The surface covered by this nanobody lay on a ParB N-terminal domain-containing protein from Bacilli. It joined a short helix near the start of the chain, with its flanking residues, to a loop rich in polar side chains and the edge of a later helix.

Target sequence: MNIRIIPIGQINAAAYNPRVDLQPGDVEYEKLKQSIETFGYIDPIIWNERTGNMVDGHQRYKIMVNELGHTDLAVSVVDLDDQQERLLNLALDKVSGRWDDEALYRLLDDL

Starting nanobody: QVQLQESGGGLVQAGGSLRLSCAASGNTFSDYQMGWYRQAPGKEREFVAAIFRGGNTNYADSVKGRFTISRDNAKNTVYLQMNSLKPEDTAVYYCASSPSTYWGQGTQVTVSS

Backbone model:
Amino acid sequence: MNIRIIPIGQINAAAYNPRVDLQPGDVEYEKLKQSIETFGYIDPIIWNERTGNMVDGHQRYKIMVNELGHTDLAVSVVDLDDQQERLLNLALDKVSGRWDDEALYRLLDDL
Amino acid sequence: QVQLQESGGGLVQAGGSLRLSCAASGNTFSDYQMGWYRQAPGKEREFVAAIFRGGNTNYADSVKGRFTISRDNAKNTVYLQMNSLKPEDTAVYYCASSPSTYWGQGTQVTVSS
């Protein structure tokens, strides 16, 4: 695992839209925030150094940066081309349980 | 394996403008995010601006509204347009495609009051 602490300015947080976009006040958002406050930021977001895109971890990023005000963030670094990045984003979103199988099959058909 | 060369630095009065250029060589320039960083004497290198593959940009708060990053993929070149310059902008400016991988040699910008 390649972990690096980088300035948040190096992170393109807008590259991918999660299928479920949690907001402050949502039950799952508040549970995630409470977990981070209790146990720390132990599951780094995934960042593609080639593109600057955040591939996974949008809710953790939102909590750490937008709500908690961090200016630097630990990231798990990958170096992927466009197709690999899209596939990784899809696969990790499915593992988190945040989107349906039909969307996955459509994306895989496009590859 | 990107090689980066900055140019366009110099001495300018406060309130003035400069345009920095970063010429890149390499087959995959358009695949990479590009950024500008700066380092003043006795300080750590700091983030200034980034431009991503899709054209999205990020700026440090201290330069928002005054600096504009852009890229020309056909020329493998990244620019930093610096307007309304202040003495605190004085630094060596570095172009980078990835902070851990590819850095230029830097170009000096000096802003006199």

All structures and effects here were computed, and none was checked by experiment. Numbering ran sequentially along each chain, not by an antibody scheme. The starting nanobody served as the first lead, and each mutant was built on and compared with the current lead. Mutations always refer to the nanobody.

Phe52Ser+Pro99Leu came first. In CDR2, Phe52 lay against the target's Gln10, Ile11, Asn12 and Gly52, while Pro99 in CDR3 touched Gln10. Modelled with the target, the mutant seemed a far weaker binder. No reliable pose emerged, and either mutation could have been responsible.

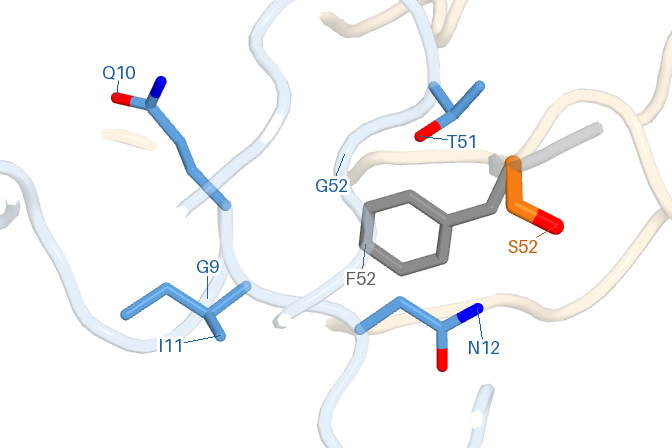
Phe52Ser laid onto the lead's pose near target Gln10, Ile11, Asn12 and Gly52, with the old side chain gray, the new one orange and target residues blue. The close-ups each come from a single predicted structure, whose polar contacts are dashed; the description keeps to bonds found in a majority of the models.

Phe52Pro+Ser98Gly replaced the same ring along with a CDR3 serine that hydrogen-bonded to the target's Glu49. Predicted engagement fell sharply, and the nanobody could not be placed with confidence. Proline may have distorted CDR2, but the pair left the cause open.

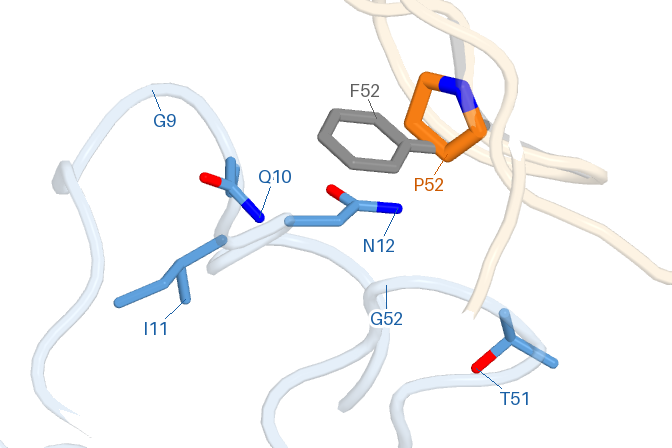
Phe52Pro laid onto the lead's pose beside target Gln10, Ile11, Asn12 and Gly52.

Gln33Ala+Asn56Ser shortened two polar side chains. Gln33 in CDR1 hydrogen-bonded to the backbone of target Glu49 and Arg50 and leaned on Thr51 and Gly52; Asn56 in CDR2 bonded to Asn12. Predicted affinity was about unaltered, and the lead stayed. Ala33 kept only the backbone-to-backbone bond with Arg50, Ser56 still reached Asn12, and Pro99 moved from Gln10 to Glu49. The glutamine side chain apparently added little.

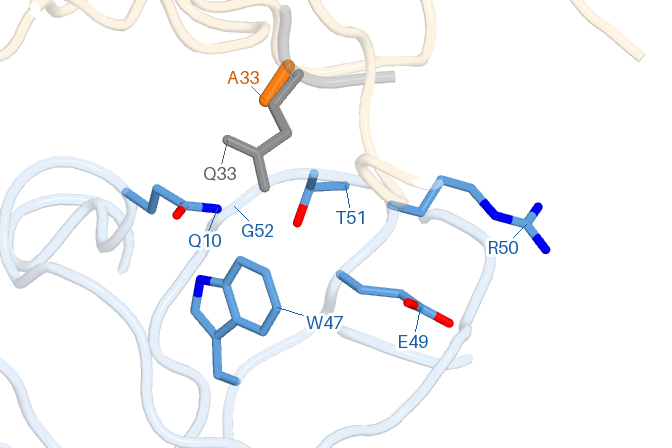
Gln33Ala beside target Glu49, Arg50, Thr51 and Gly52.

Asp31Thr changed a CDR1 residue resting against the target's Arg50. Its computed effect on binding was strongly detrimental, leaving no dependable pose. Losing a negative charge near arginine, or adding a branched side chain to the loop, might have mattered, though the modest original contact did not explain so large a drop.

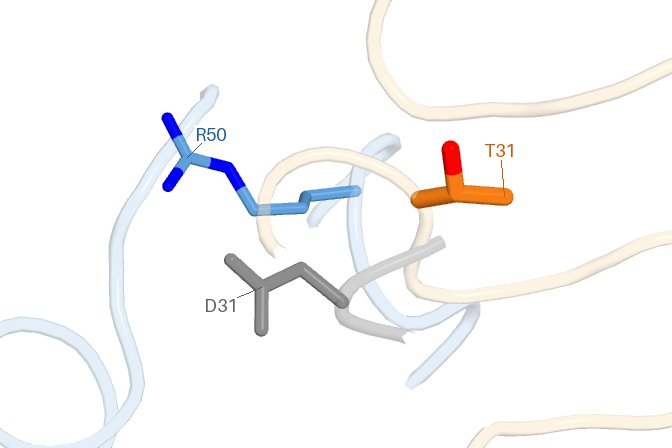
Asp31Thr laid onto the lead's pose next to target Arg50.

Phe52His put a smaller, polar ring in place of the one covering the target's Gln10 to Asn12 and Gly52. Predicted binding was greatly reduced, with no trustworthy placement. Since this mutation stood alone, aromatic character by itself appeared insufficient at this position.

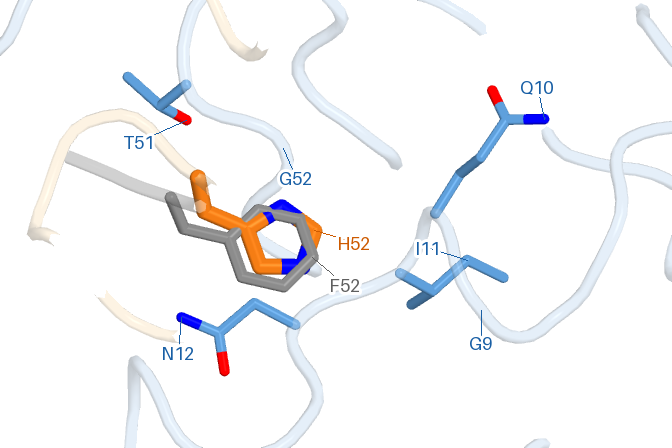
Phe52His beside target Gln10, Ile11, Asn12 and Gly52.

Ser98Gly, on its own, removed the hydroxyl that bonded to target Glu49. Modelled binding was better than that of the current lead, and the mutant took its place. Gly98 only grazed Trp47 and Glu49, and Pro99 lost its contact with Gln10. The contacts did not account for the gain; glycine may have let CDR3 settle more comfortably. The result also pointed to proline as the problem in Phe52Pro+Ser98Gly.

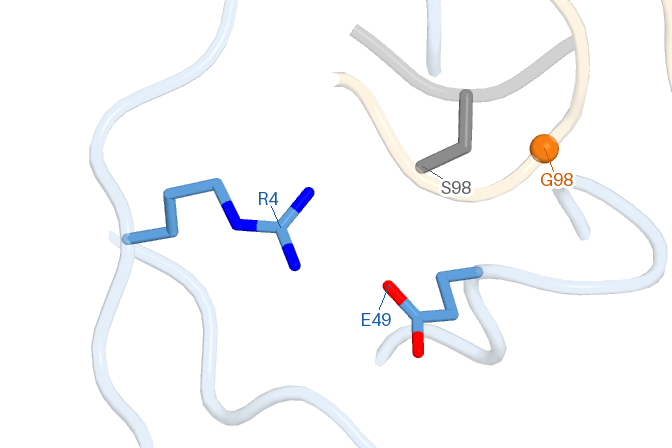
Ser98Gly with target Arg4 and Glu49.

Tyr32Ser+Phe52Leu removed two rings, one lying on the target's Arg50 and the other on the patch around Ile11. In the model this mutant appeared to bind far more weakly, and it had no convincing pose. Leucine preserved hydrophobicity but not a flat face, and serine gave up most of the surface offered to arginine, so both were suspects.

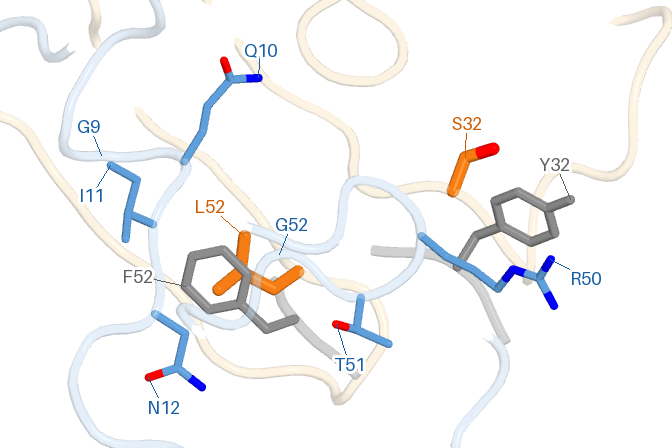
Tyr32Ser+Phe52Leu near target Gln10, Ile11, Asn12, Arg50 and Gly52.

Phe52Leu+Asn56Arg altered two CDR2 residues that both met target Asn12, the first by packing and the second by a hydrogen bond. Computed engagement dropped far below the current lead's, and the pose was uncertain. Arginine may have been too long for a site where serine had fitted, although leucine was common to this mutant and the previous one.

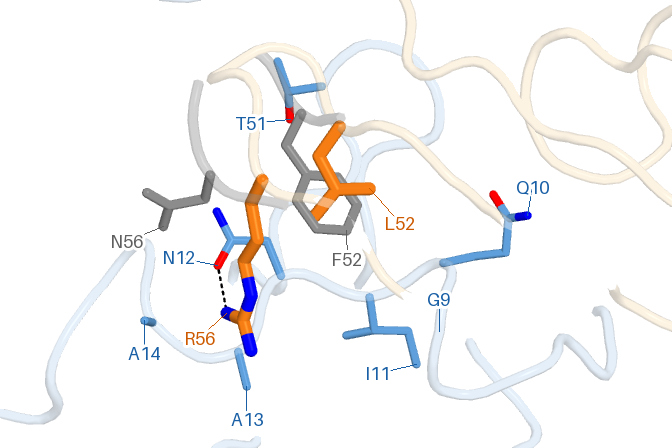
Phe52Leu+Asn56Arg beside target Gln10, Ile11, Asn12 and Ala13.

Phe52Met+Gly98Gln exchanged the ring over the target's Gln10 to Asn12 for a flexible chain and enlarged the glycine that skimmed Trp47 and Glu49. Predicted affinity was badly compromised, and no credible complex formed. Lost packing in CDR2 and crowding in CDR3 were both plausible.

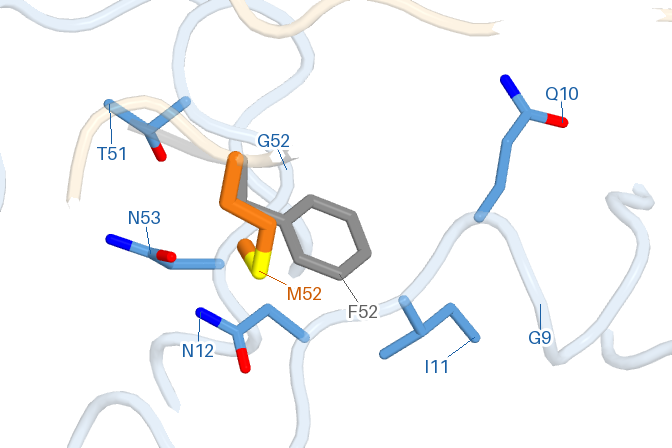
Phe52Met laid onto the lead's pose near target Gln10, Ile11, Asn12 and Gly52.

Gln33Tyr+Pro99Gly replaced the glutamine lying along target residues 49 to 52 and the proline that now rested on Glu49. The predicted effect was favorable, and this became the current lead, with Gly98 retained. Tyr33 hydrogen-bonded to Gln10, packed against Trp47, Thr51 and Gly52, and kept the backbone bond to Arg50. Gly99 formed a backbone-to-backbone bond with Glu49, which proline, lacking an amide hydrogen, could not donate. Arg53 in CDR2 lost a backbone bond to Thr51. Tyrosine seemed to link the two halves of the site, but the credit could not be divided between the mutations.

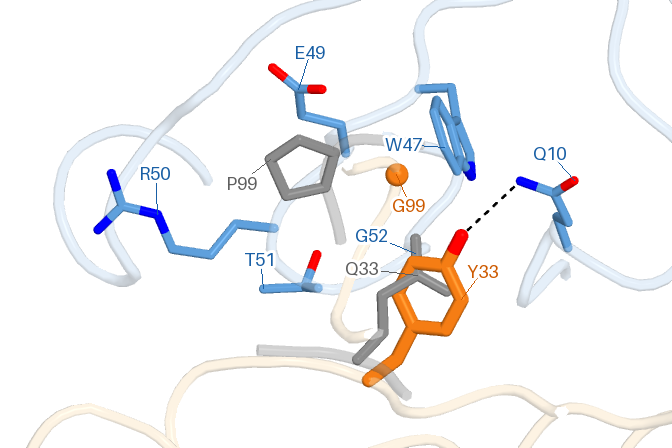
Gln33Tyr+Pro99Gly among target Gln10, Trp47, Glu49, Arg50, Thr51 and Gly52.

Phe52Ser was then made alone, removing the ring that still covered the target's Gln10, Ile11, Asn12 and Gly52. Binding was predicted to fall steeply, and no firm pose was found. The new contacts from CDR1 and CDR3 apparently could not make up for the missing ring.

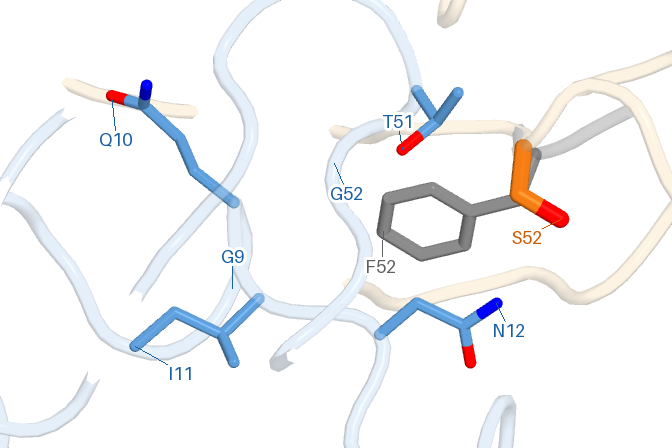
Phe52Ser laid onto the lead's pose by target Gln10, Ile11, Asn12 and Gly52.

Tyr33Gly deleted the side chain that bonded to target Gln10 and lay against Trp47, Thr51 and Gly52. Modelled binding was much worse than the current lead's. Only the backbone bond to Arg50 survived at that position. This isolated the value of tyrosine in this lead, probably through its packing and hydroxyl bond, though glycine may also have loosened CDR1.

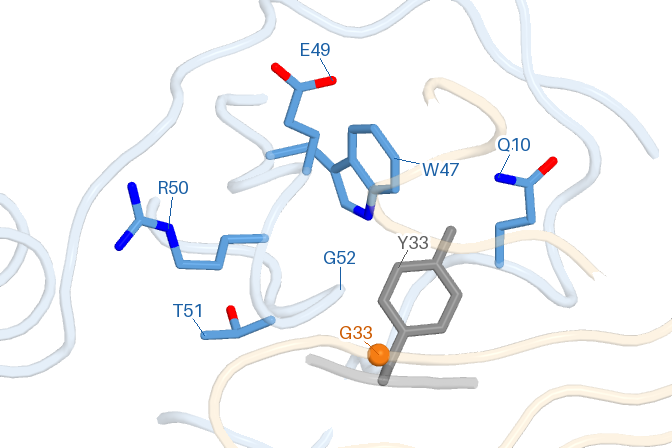
Tyr33Gly facing target Gln10, Trp47, Arg50, Thr51 and Gly52.

Asp31Val+Phe52Tyr changed an aspartate that by now only brushed the target's Arg50 and Thr51, and added a hydroxyl to the ring over Ile11. The modelled mutant looked a much weaker binder. The nanobody shifted, and neither new residue held a consistent contact. The hydroxyl may not have fitted, but valine is branched like the threonine tried earlier at position 31, so neither could be singled out.

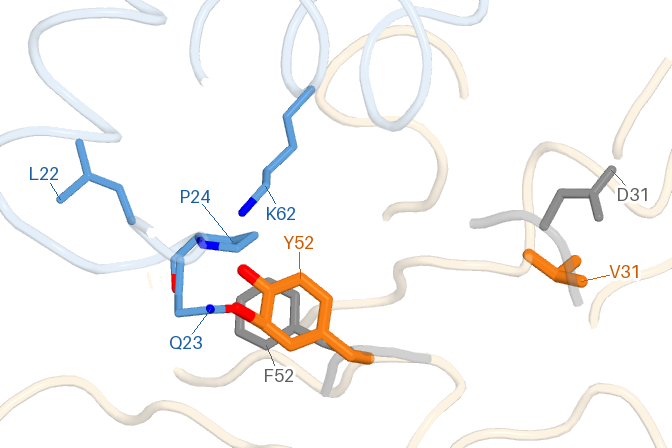
Asp31Val+Phe52Tyr, with the lead laid onto the new pose, near target Leu22, Gln23, Pro24 and Lys62.

Tyr33Ala+Gly99Pro removed the ring spanning target Gln10 and Trp47 and replaced the glycine bonded to Glu49. Predicted engagement was sharply reduced. Ala33 kept the Arg50 backbone bond and touched Thr51, while Pro99 rested on Glu49 without a hydrogen bond. Alanine had been tolerated in place of glutamine, so the drop probably reflected giving up what Tyr33 and Gly99 had added.

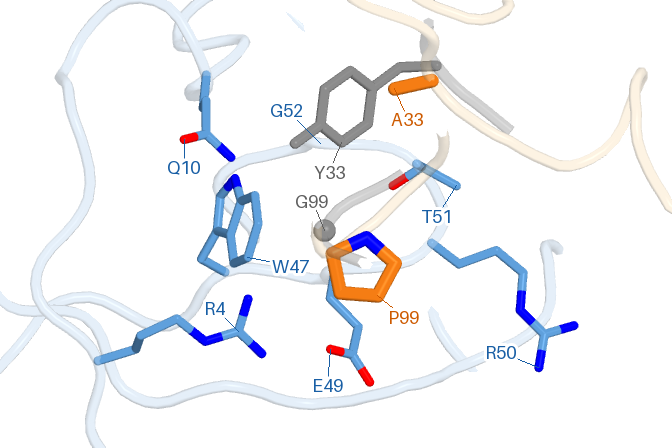
Tyr33Ala+Gly99Pro near target Gln10, Trp47, Glu49, Arg50 and Thr51.

Tyr33Glu+Gly99Phe put an acid in place of the tyrosine on target Trp47 and a ring in place of the glycine at Glu49. Computed affinity was severely compromised. Glu33 bonded to and packed against Gln10, and Phe99 met Trp47, but the pose moved. Tyr32 left Arg50, and the framework residues Tyr37 and Phe47 lost their packing on Gln10 and Pro7, respectively. Reaching the same partners evidently did not suffice once the wider fit changed.

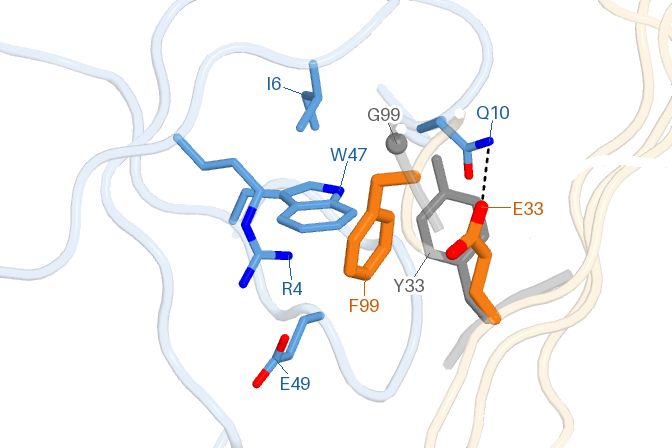
Tyr33Glu+Gly99Phe, with the lead laid onto the new pose, near target Gln10, Trp47 and Glu49.

Phe52Met+Arg53Lys changed the ring over the target's Gln10 to Asn12 and the adjacent arginine, which formed a salt bridge with Asp82. The predicted effect was strongly detrimental. Yet Met52 touched the same residues as phenylalanine, and Lys53 kept the salt bridge while packing on Thr51 and Asp82. The contacts offered no explanation; the greater flexibility of methionine or the different reach of lysine may have mattered.

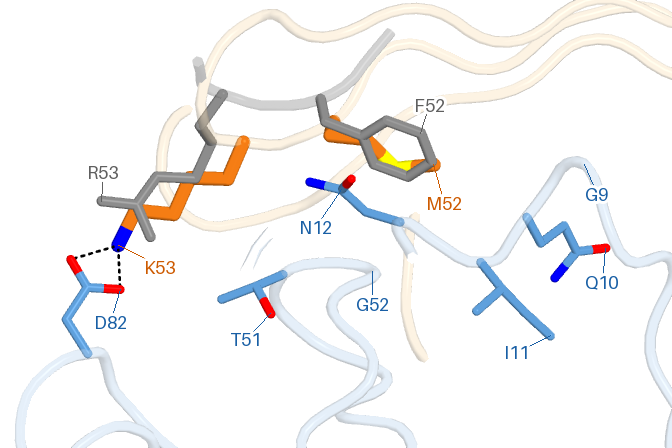
Phe52Met+Arg53Lys beside target Gln10, Ile11, Asn12, Thr51, Gly52 and Asp82.

Phe52Thr+Gly99Arg placed a small polar residue on the patch around target Ile11 and a long cation where glycine bonded to Glu49. Expected binding was greatly reduced, with no secure pose. Any attraction between arginine and Glu49 did not rescue the pair, whose effects could not be separated.

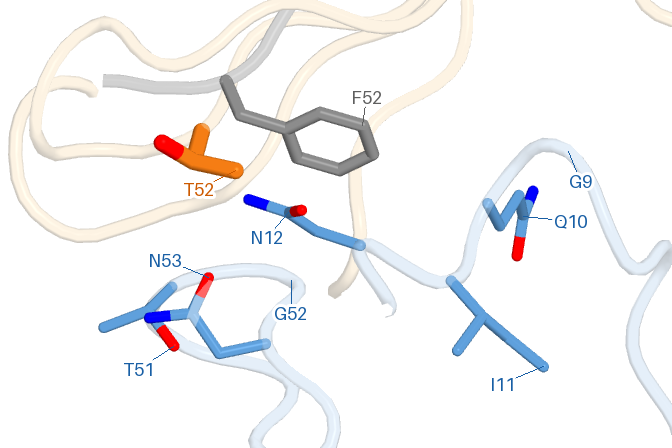
Phe52Thr beside target Gln10, Ile11, Asn12 and Gly52.

Gly98Ser restored the original serine where glycine lightly touched the target's Glu49 and Arg50. Predicted binding was worse than that of the current lead. Ser98 hydrogen-bonded to the backbone of both residues and packed on Arg50, but Gly99 lost its bond to Glu49. Serine's extra contacts may have come at the cost of a better loop conformation, consistent with the earlier preference for glycine.

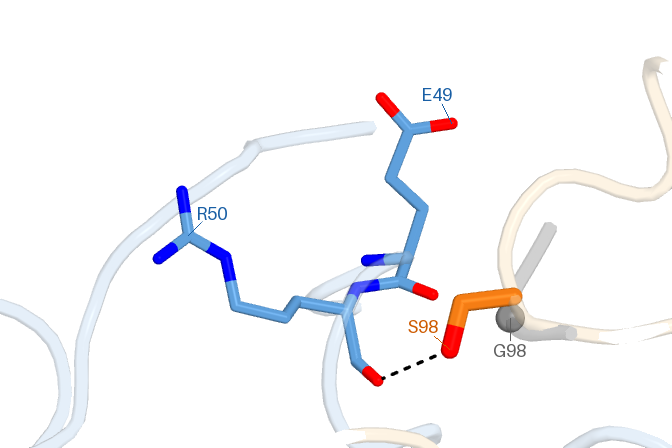
Gly98Ser beside target Glu49 and Arg50.

The best design therefore carried Gln33Tyr+Ser98Gly+Pro99Gly. It was predicted to bind far better than the starting nanobody, with a confidently modelled interface.

Final nanobody: QVQLQESGGGLVQAGGSLRLSCAASGNTFSDYYMGWYRQAPGKEREFVAAIFRGGNTNYADSVKGRFTISRDNAKNTVYLQMNSLKPEDTAVYYCASGGSTYWGQGTQVTVSS

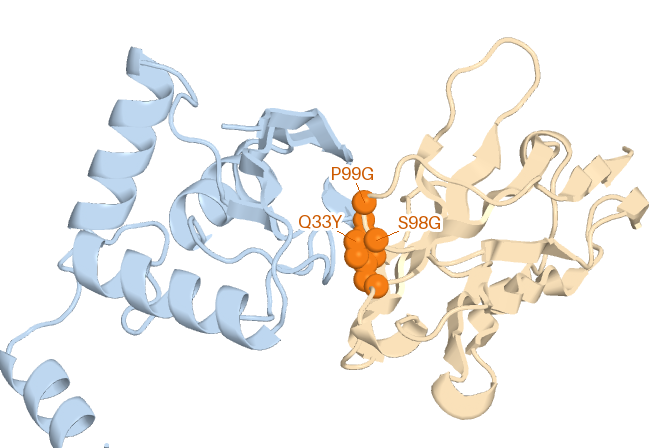
The final complex, with the target pale blue, the nanobody pale orange and the side chains that differ from the start as orange spheres.

For this target, the predictions favored two aromatic anchors on the binder: Phe52 over the target's Gln10, Ile11, Asn12 and Gly52, and Tyr33 reaching from Gln10 to Trp47 and the Arg50 to Gly52 loop. They also favored glycines at binder positions 98 and 99, letting the CDR3 backbone bond to Glu49. Around this core, Tyr32 lay on target Arg50, Arg53 paired with Asp82, and a small polar residue at 56 bonded to Asn12. Binder Tyr37, Phe47 and Asn58, never mutated, covered the target's Pro7 to Ile11.

The predictions argued against replacing Phe52, since every mutant lacking it fared far worse, although only serine and histidine were tested alone. They likewise disfavored shrinking Tyr33, restoring serine at 98 and putting threonine at 31. Bulky residues at 98 or 99 appeared only in paired mutations and remained suspect rather than excluded. Added hydrogen bonds alone did not signal better predicted binding.